Fitting a minibinder to the strands and loops of a DUF306 protein

This site on a DUF306 domain-containing protein from Bacteroidaceae mixes two kinds of chemistry. Valine, methionine, tryptophan and prolines offer nonpolar surface, while asparagines, threonines and positively charged side chains lie among them. A binder has to cover the nonpolar patches without stranding polar groups away from water or a partner.

Target sequence: MKVFLQSIKLYTLLLATLFLGGCSQEDDIEEIFCSGQWSLVNFFETKNWESTNSHGDTPIITKPETGKNWISITFNDDGSVKGVLTDGEFTARWQGDASTRTISITQVKTTVSPNGTSKEFIERLKQVKYYKGDSRTLQLAPESRTSYIQLMHNND

Starting minibinder, 68 residues: MSEEEREYEERLRENQPVLERNEPLLERLSRDNRHIIYEQWKSFVYHPEGTEEEIYEALKDMIEIFLR

Backbone model:
Amino acid sequence: MKVFLQSIKLYTLLLATLFLGGCSQEDDIEEIFCSGQWSLVNFFETKNWESTNSHGDTPIITKPETGKNWISITFNDDGSVKGVLTDGEFTARWQGDASTRTISITQVKTTVSPNGTSKEFIERLKQVKYYKGDSRTLQLAPESRTSYIQLMHNND
Amino acid sequence: MSEEEREYEERLRENQPVLERNEPLLERLSRDNRHIIYEQWKSFVYHPEGTEEEIYEALKDMIEIFLR
Repeated sequence: MKVFLQSIKLYTLLLATLFLGGCSQEDDIEEIFCSGQWSLVNFFETKNWESTNSHGDTPIITKPETGKNWISITFNDDGSVKGVLTDGEFTARWQGDASTRTISITQVKTTVSPNGTSKEFIERLKQVKYYKGDSRTLQLAPESRTSYIQLMHNND
Repeated sequence: MSEEEREYEERLRENQPVLERNEPLLERLSRDNRHIIYEQWKSFVYHPEGTEEEIYEALKDMIEIFLR
């Protein structure tokens, strides 16, 4: 049946597009990063950055803390970064590359000298090179990819 | 499952009441913000360095920040 065979070819083309999804998922990096505010969840150690499953990754912060603000970061489509620390705020510049899944963060400036978790967040943020994520979760890792910053989108 | 993983799962079950003490405030959070609180609770239970009361208060403070 000509119609049936054409339907199979169209279905096969759609399946091929799905298999090439990784390549055709040259994501609009702005759709991921600029979707709103990202809250810090934790830092993790990982044995396998390439795994799609973070089960068994080790949280680094295991001690309860309190603070005035929850640490957060917002990426803007003009290349600017604004964020909130437990005390004070910070700004930076960012640039990403979806083809290599890389991110560069530069010109980090804080309004107050950070301490504790905020200091560790800023130190790690300056070293990020790679990212993984989607519209809900974002992981930022240094060159070694043996650890990462875990963020989650906190829009109501 | 390793012995360390089994012990962690047991600690999660034993510490569920700490999380549940915040349930009325947790119900006011969005799904995503509740997931953030849940991940914080799991991290504090991983190798517990604080008391149950300290964990409860830290989670409550975070929830209240999200509710502002």

Every structure and outcome here is computed, and none is measured in a laboratory.

The binder's second helix runs past the target's Arg136, Met152, Val41 and Asn42, while its third helix meets the target loop from Pro64 to Trp70. Each variant adds a mutation to the current lead, which at first is the starting design.

The predicted effect of Ser43 to Leu on binding is strongly negative. On the binder's second helix, the serine hydrogen bonds to the target's Asn42 and rests against its Pro59. With leucine, no reliable bound arrangement emerges. Leucine lacks the hydroxyl and needs more room, and either difference could matter.

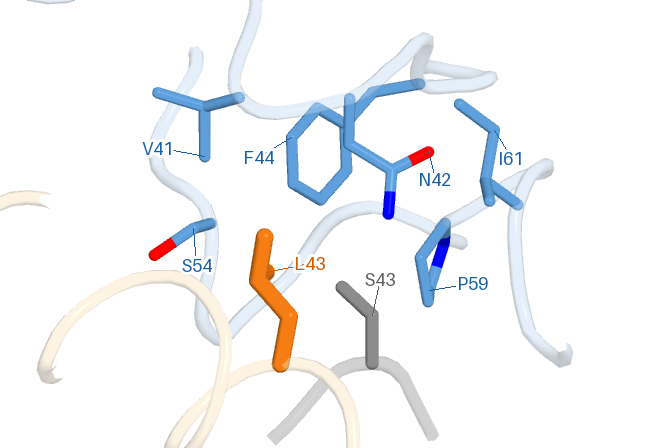
Ser43 to Leu, with the old side chain in gray, the new one in orange, and target residues including Asn42 and Pro59 in blue. Here and below, any dashes link polar atoms that lie close in one sampled model; the text counts only contacts that most of the models share.

With Ser43 to Gln, predicted binding suffers. Glutamine can form hydrogen bonds, yet the serine's fit against the target's Asn42 and Pro59 again gives way to an uncertain complex. Polarity alone appears insufficient, which suggests that the side chain must also be short.

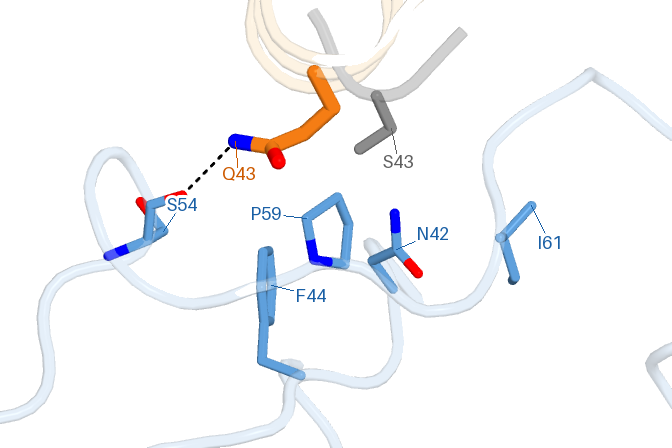
Ser43 to Gln, near the target's Asn42, Pro59 and Ile61.

The binder bearing Gly50 to Trp is expected to hold the target less well than the current lead. This loop glycine only grazes the target's Pro64, whereas tryptophan lies along Thr62, Lys63 and Pro64 and hydrogen bonds to the Thr62 backbone. However, the binder's Phe44 and Glu49 both lose the target's Lys63. The large ring may be winning its contacts at its neighbors' expense.

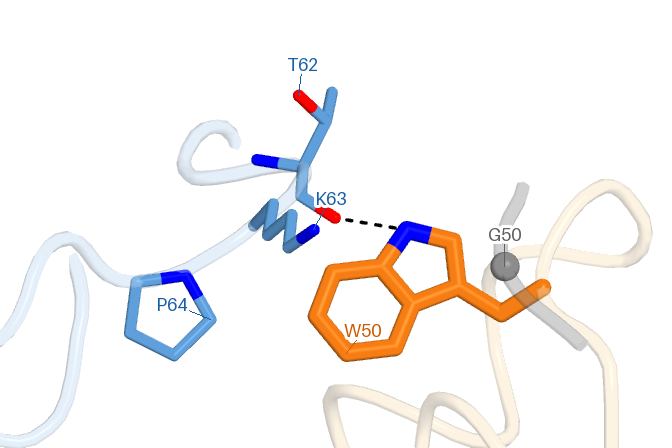
Gly50 to Trp beside the target's Thr62, Lys63 and Pro64, with the old binder laid onto the new pose.

Applied to this binder, Glu39 to Pro is predicted to be highly detrimental. The glutamate leans on the target's Val41, and the proline variant cannot be placed with confidence. Proline has no backbone amide hydrogen to donate, so it probably distorts the second helix in the middle of its binding face.

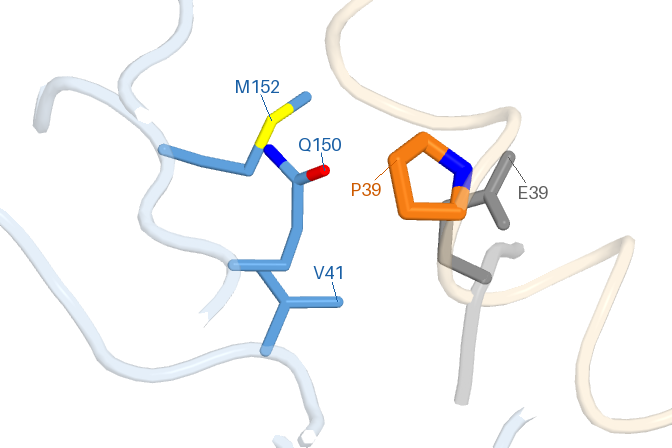
Glu39 to Pro, with the target's Val41, Gln150 and Met152.

If Asn33 is mutated to Leu, the current lead is expected to remain by far the better binder. This asparagine, early in the second helix, lies against the target's Asn154, and leucine leaves the binding mode unresolved. The two side chains are similar in size, so the likelier problem is putting hydrocarbon where an amide meets a polar neighbor.

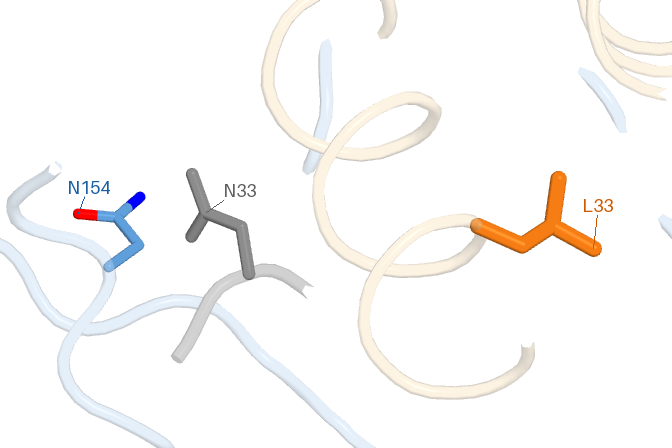
Asn33 to Leu beside the target's Asn154, with the variant laid onto the earlier design's pose.

The Phe44 to Asp mutation seems to hurt predicted binding badly. From the second helix, the binder's phenylalanine covers the target's Thr62, Lys63 and Pro64, while aspartate yields no convincing complex. Aromatic rings pack well against proline, and a small carboxylate would both give up that surface and be costly to bury.

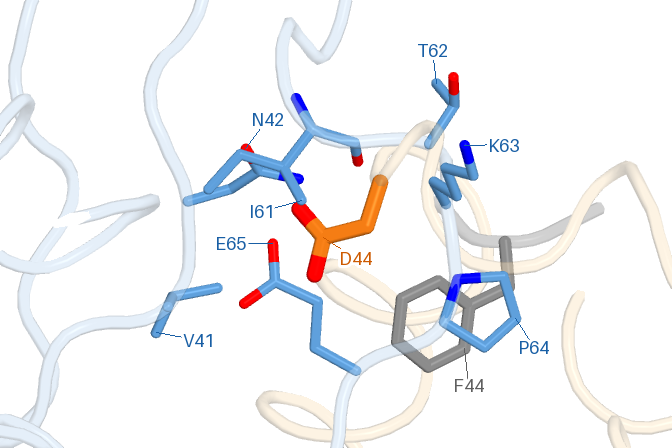
The binder's Phe44 to Asp near the target's Thr62, Lys63 and Pro64, with the variant laid onto the earlier design's pose.

The computed effect of Ala58 to Asp on binding is sharply negative. This third-helix alanine sets its methyl group against the target's Pro64, and with aspartate the binder finds no dependable placement. A close, nonpolar contact probably accommodates neither the extra bulk nor the charge.

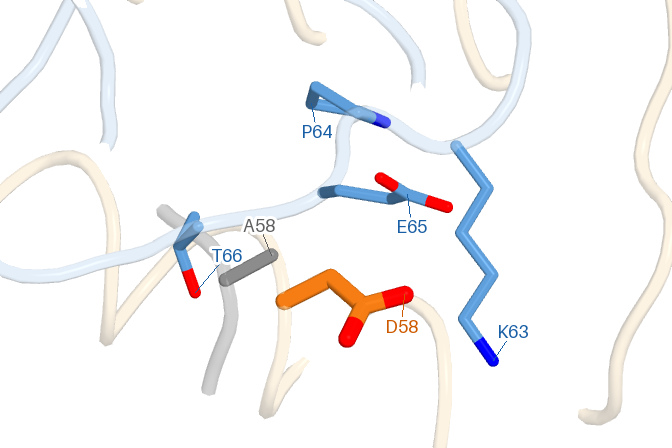
Ala58 to Asp, facing the target's Lys63, Pro64, Glu65 and Thr66.

With His35 to Asp, predicted binding improves. The histidine, on the second helix, rests on the target's Met152. Aspartate trades that contact for a salt bridge with the target's Arg136. Histidine is mostly uncharged at neutral pH, so a carboxylate plausibly makes better use of the nearby positive charge. This variant becomes the current lead, and Asp35 is carried forward.

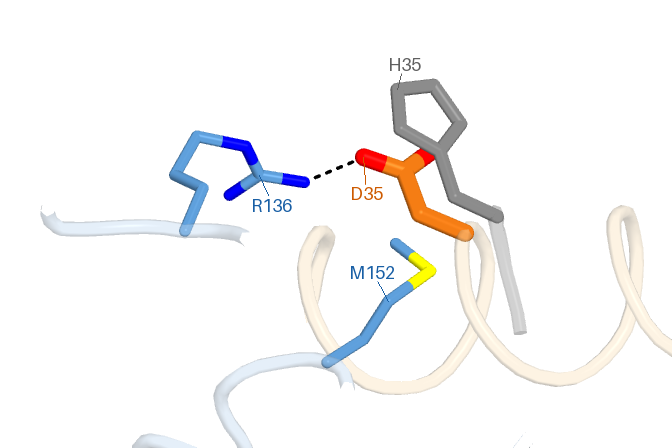
His35 to Asp, with the target's Arg136 and Met152.

The binder bearing Asp61 to Pro is modelled to bind about as well as the current lead. The third-helix aspartate lies against the target's Thr66, whereas proline only brushes Thr66 and Gly67. Elsewhere, the binder's Asp32 and His47 gain hydrogen bonds to the target, while its Glu49 loses one and its Ile55 leaves the target's Pro64. These shifts may cancel out, and the mutation is not kept.

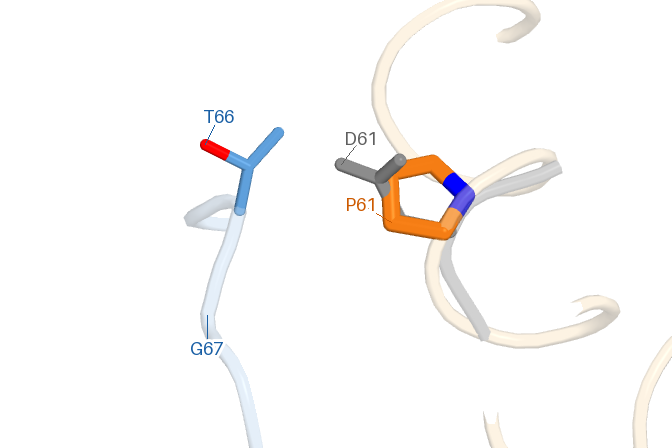
Asp61 to Pro, beside the target's Thr66 and Gly67.

Applied to the current lead, Phe66 to Tyr is predicted to be roughly neutral. Near the end of the third helix, phenylalanine skims the target's Ser39, Asn154 and Asp156. Tyrosine keeps the ring and adds a hydrogen bond to that serine, but some contacts with the target's Thr62, Lys63 and Pro64 disappear. A new hydrogen bond often gains little because it replaces one to water. Phe66 stays.

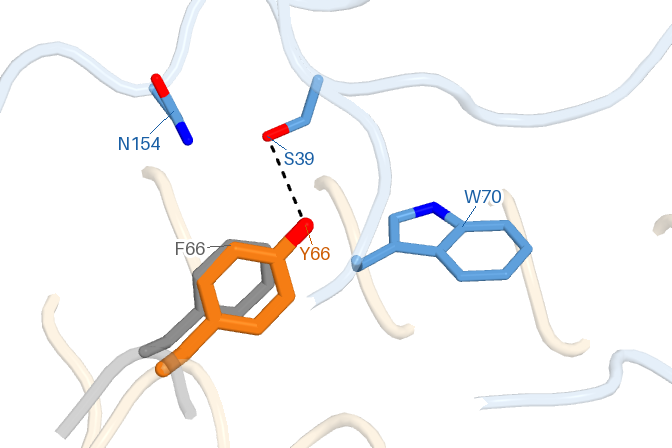
Phe66 to Tyr, with the target's Ser39, Trp70 and Asn154.

If Ser43 to Gln is made with Asp35 now in place, the current lead is predicted to be much the better binder. The serine's contacts with the target's Asn42 and Pro59 once more give way to an unreliable complex. The salt bridge farther along the helix apparently cannot compensate for a poor fit here.

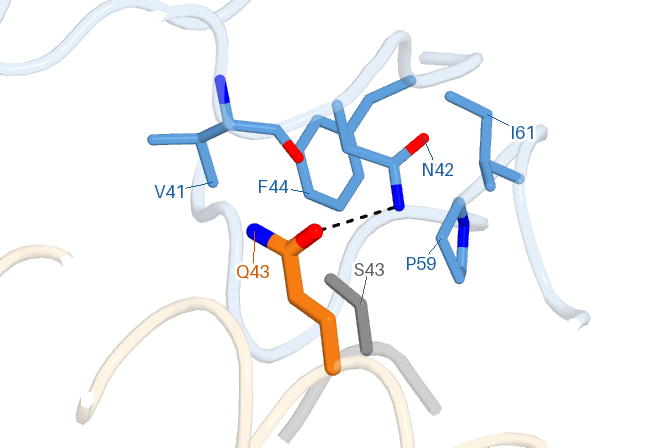
Ser43 to Gln in the Asp35 binder, near the target's Val41, Asn42 and Pro59.

The Asp32 to Asn mutation seems to help predicted binding. At the start of the second helix, a salt bridge with the target's Arg136 becomes a hydrogen bond, and the amide also meets the target's Asn154. Since the binder's Asp35 already pairs with that arginine, a second carboxylate may be redundant or repel the first. Farther away, the binder's His47 gains a hydrogen bond to the backbone of the target's Pro59, though some contacts with target residues Thr62 to Pro64 lapse. This variant, carrying Asn32 and Asp35, becomes the current lead.

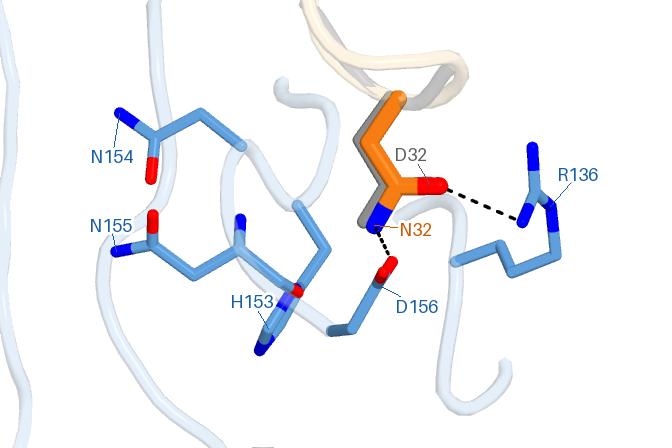
Asp32 to Asn, with the target's Arg136 and His153 through Asp156.

The modelled effect of His47 to Trp on binding is strongly negative. In the loop after the second helix, histidine touches the target's Pro59 and Thr62 and hydrogen bonds to the Pro59 backbone. Tryptophan lies against the target's Lys63 instead, and the binder's Ser43 and Tyr46 each lose contact with part of that loop. The larger ring probably cannot occupy the histidine's place.

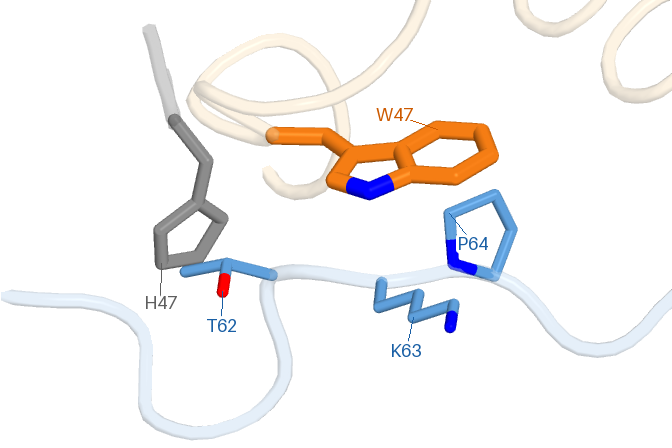
His47 to Trp near the target's Thr62, Lys63 and Pro64, with the old binder laid onto the new pose.

With the binder's Phe44 mutated to Leu, predicted binding declines. In the current lead, the ring sits on the target's Ile61 and Pro64. Leucine keeps Pro64 but exchanges Ile61 for Thr62 and Lys63, and the binder's His47 loses its hydrogen bond to the target. Unlike aspartate, leucine preserves a defined complex, but the ring's shape appears to matter along with its nonpolar character.

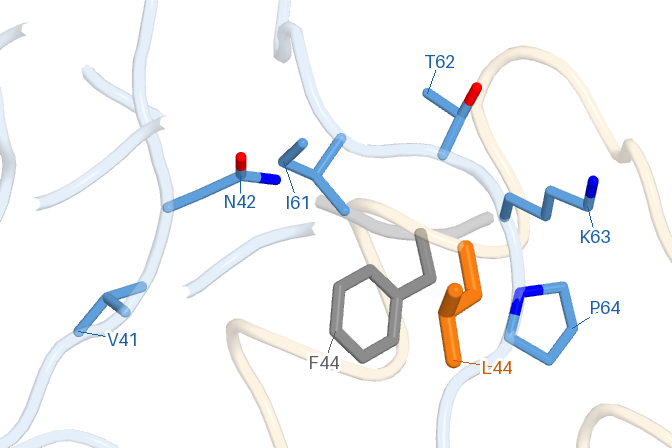
The binder's Phe44 to Leu, with target residues including Ile61, Thr62, Lys63 and Pro64.

The binder bearing His47 to Asn is expected to bind more weakly than the current lead. Asparagine gives up the packing and hydrogen bond at the target's Pro59 and scarcely reaches its Thr62. A new hydrogen bond from the binder's Lys42 to the target's His55 evidently does not make up the difference. With both larger and smaller replacements falling behind, histidine seems to combine suitable reach and polarity.

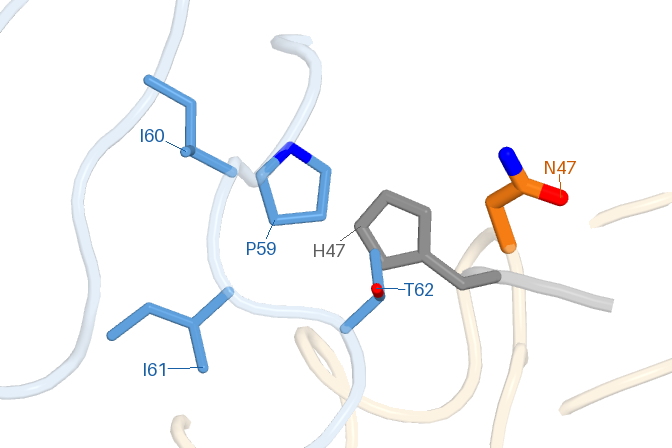
His47 to Asn, beside the target's Pro59, Ile60, Ile61 and Thr62.

Applied to this binder, Tyr46 to Pro is predicted to be very damaging. At the end of the second helix, tyrosine covers the target's Thr58 and Pro59, while proline makes no lasting contact. The binder's Ser43 also loses its packing on the target's Pro59, and His47 its hydrogen bond there. Both the missing ring and a constrained backbone could contribute.

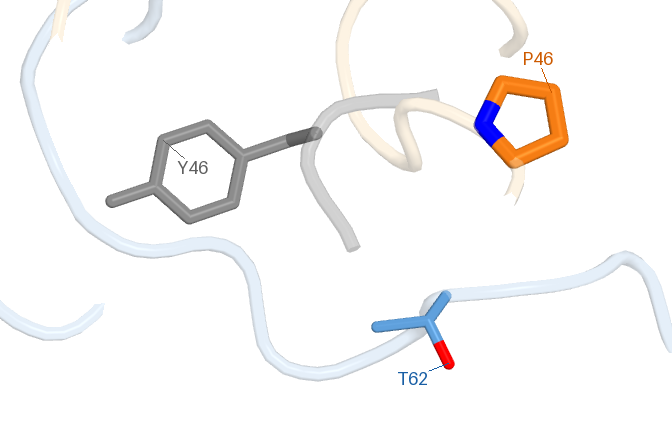
Tyr46 to Pro near the target's Thr62, with the old binder laid onto the new pose.

If Phe66 is mutated to Asn, the current lead is expected to bind far better than the variant. The ring now rests on the target's Ser39, whereas asparagine holds no consistent contact. Nearby, the binder's Ile65 leaves the target's Thr66, and the binder's Arg68 loses its hydrogen bond to the backbone of the target's Lys68. Since tyrosine is tolerated in an earlier lead, a bulky ring may keep this end of the third helix seated.

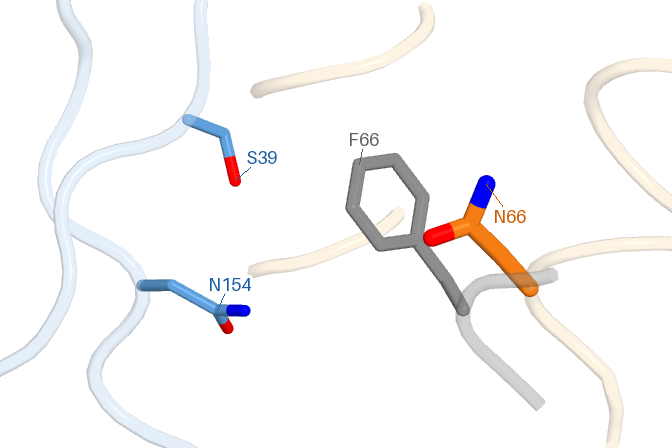
Phe66 to Asn, with the target's Ser39 and Asn154.

The best design in the series combines His35 to Asp with Asp32 to Asn. It is predicted to bind far better than the starting design, with a confidently modelled interface.

Final sequence: MSEEEREYEERLRENQPVLERNEPLLERLSRNNRDIIYEQWKSFVYHPEGTEEEIYEALKDMIEIFLR

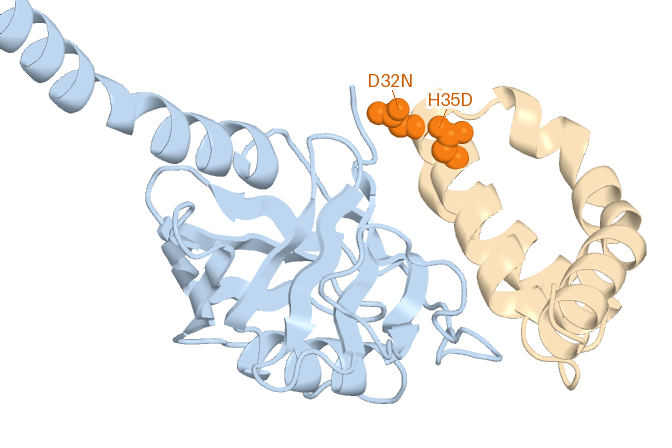
The whole final complex, with the target in pale blue, the binder in pale orange, and the binder's Asn32 and Asp35 as orange spheres.

Opposite the target's Arg136, the predictions favor a carboxylate at binder position 35 and a neutral amide at 32, with polar Asn33 retained against the target's Asn154. Around the target's Asn42 and Pro59, they favor a small hydroxyl side chain at binder position 43, tyrosine at 46 and histidine at 47. The target's Pro64 is best served by an aromatic ring at binder position 44 and a small nonpolar residue at 58, and binder position 66 accepts either phenylalanine or tyrosine.

The predictions disfavor negative charge against the target's Pro64, longer side chains at binder position 43, tryptophan at 47 or 50, and proline at 39 or 46, although proline is tolerated at 61. Throughout, they favor mutations that suit the local chemistry over those that merely add a contact.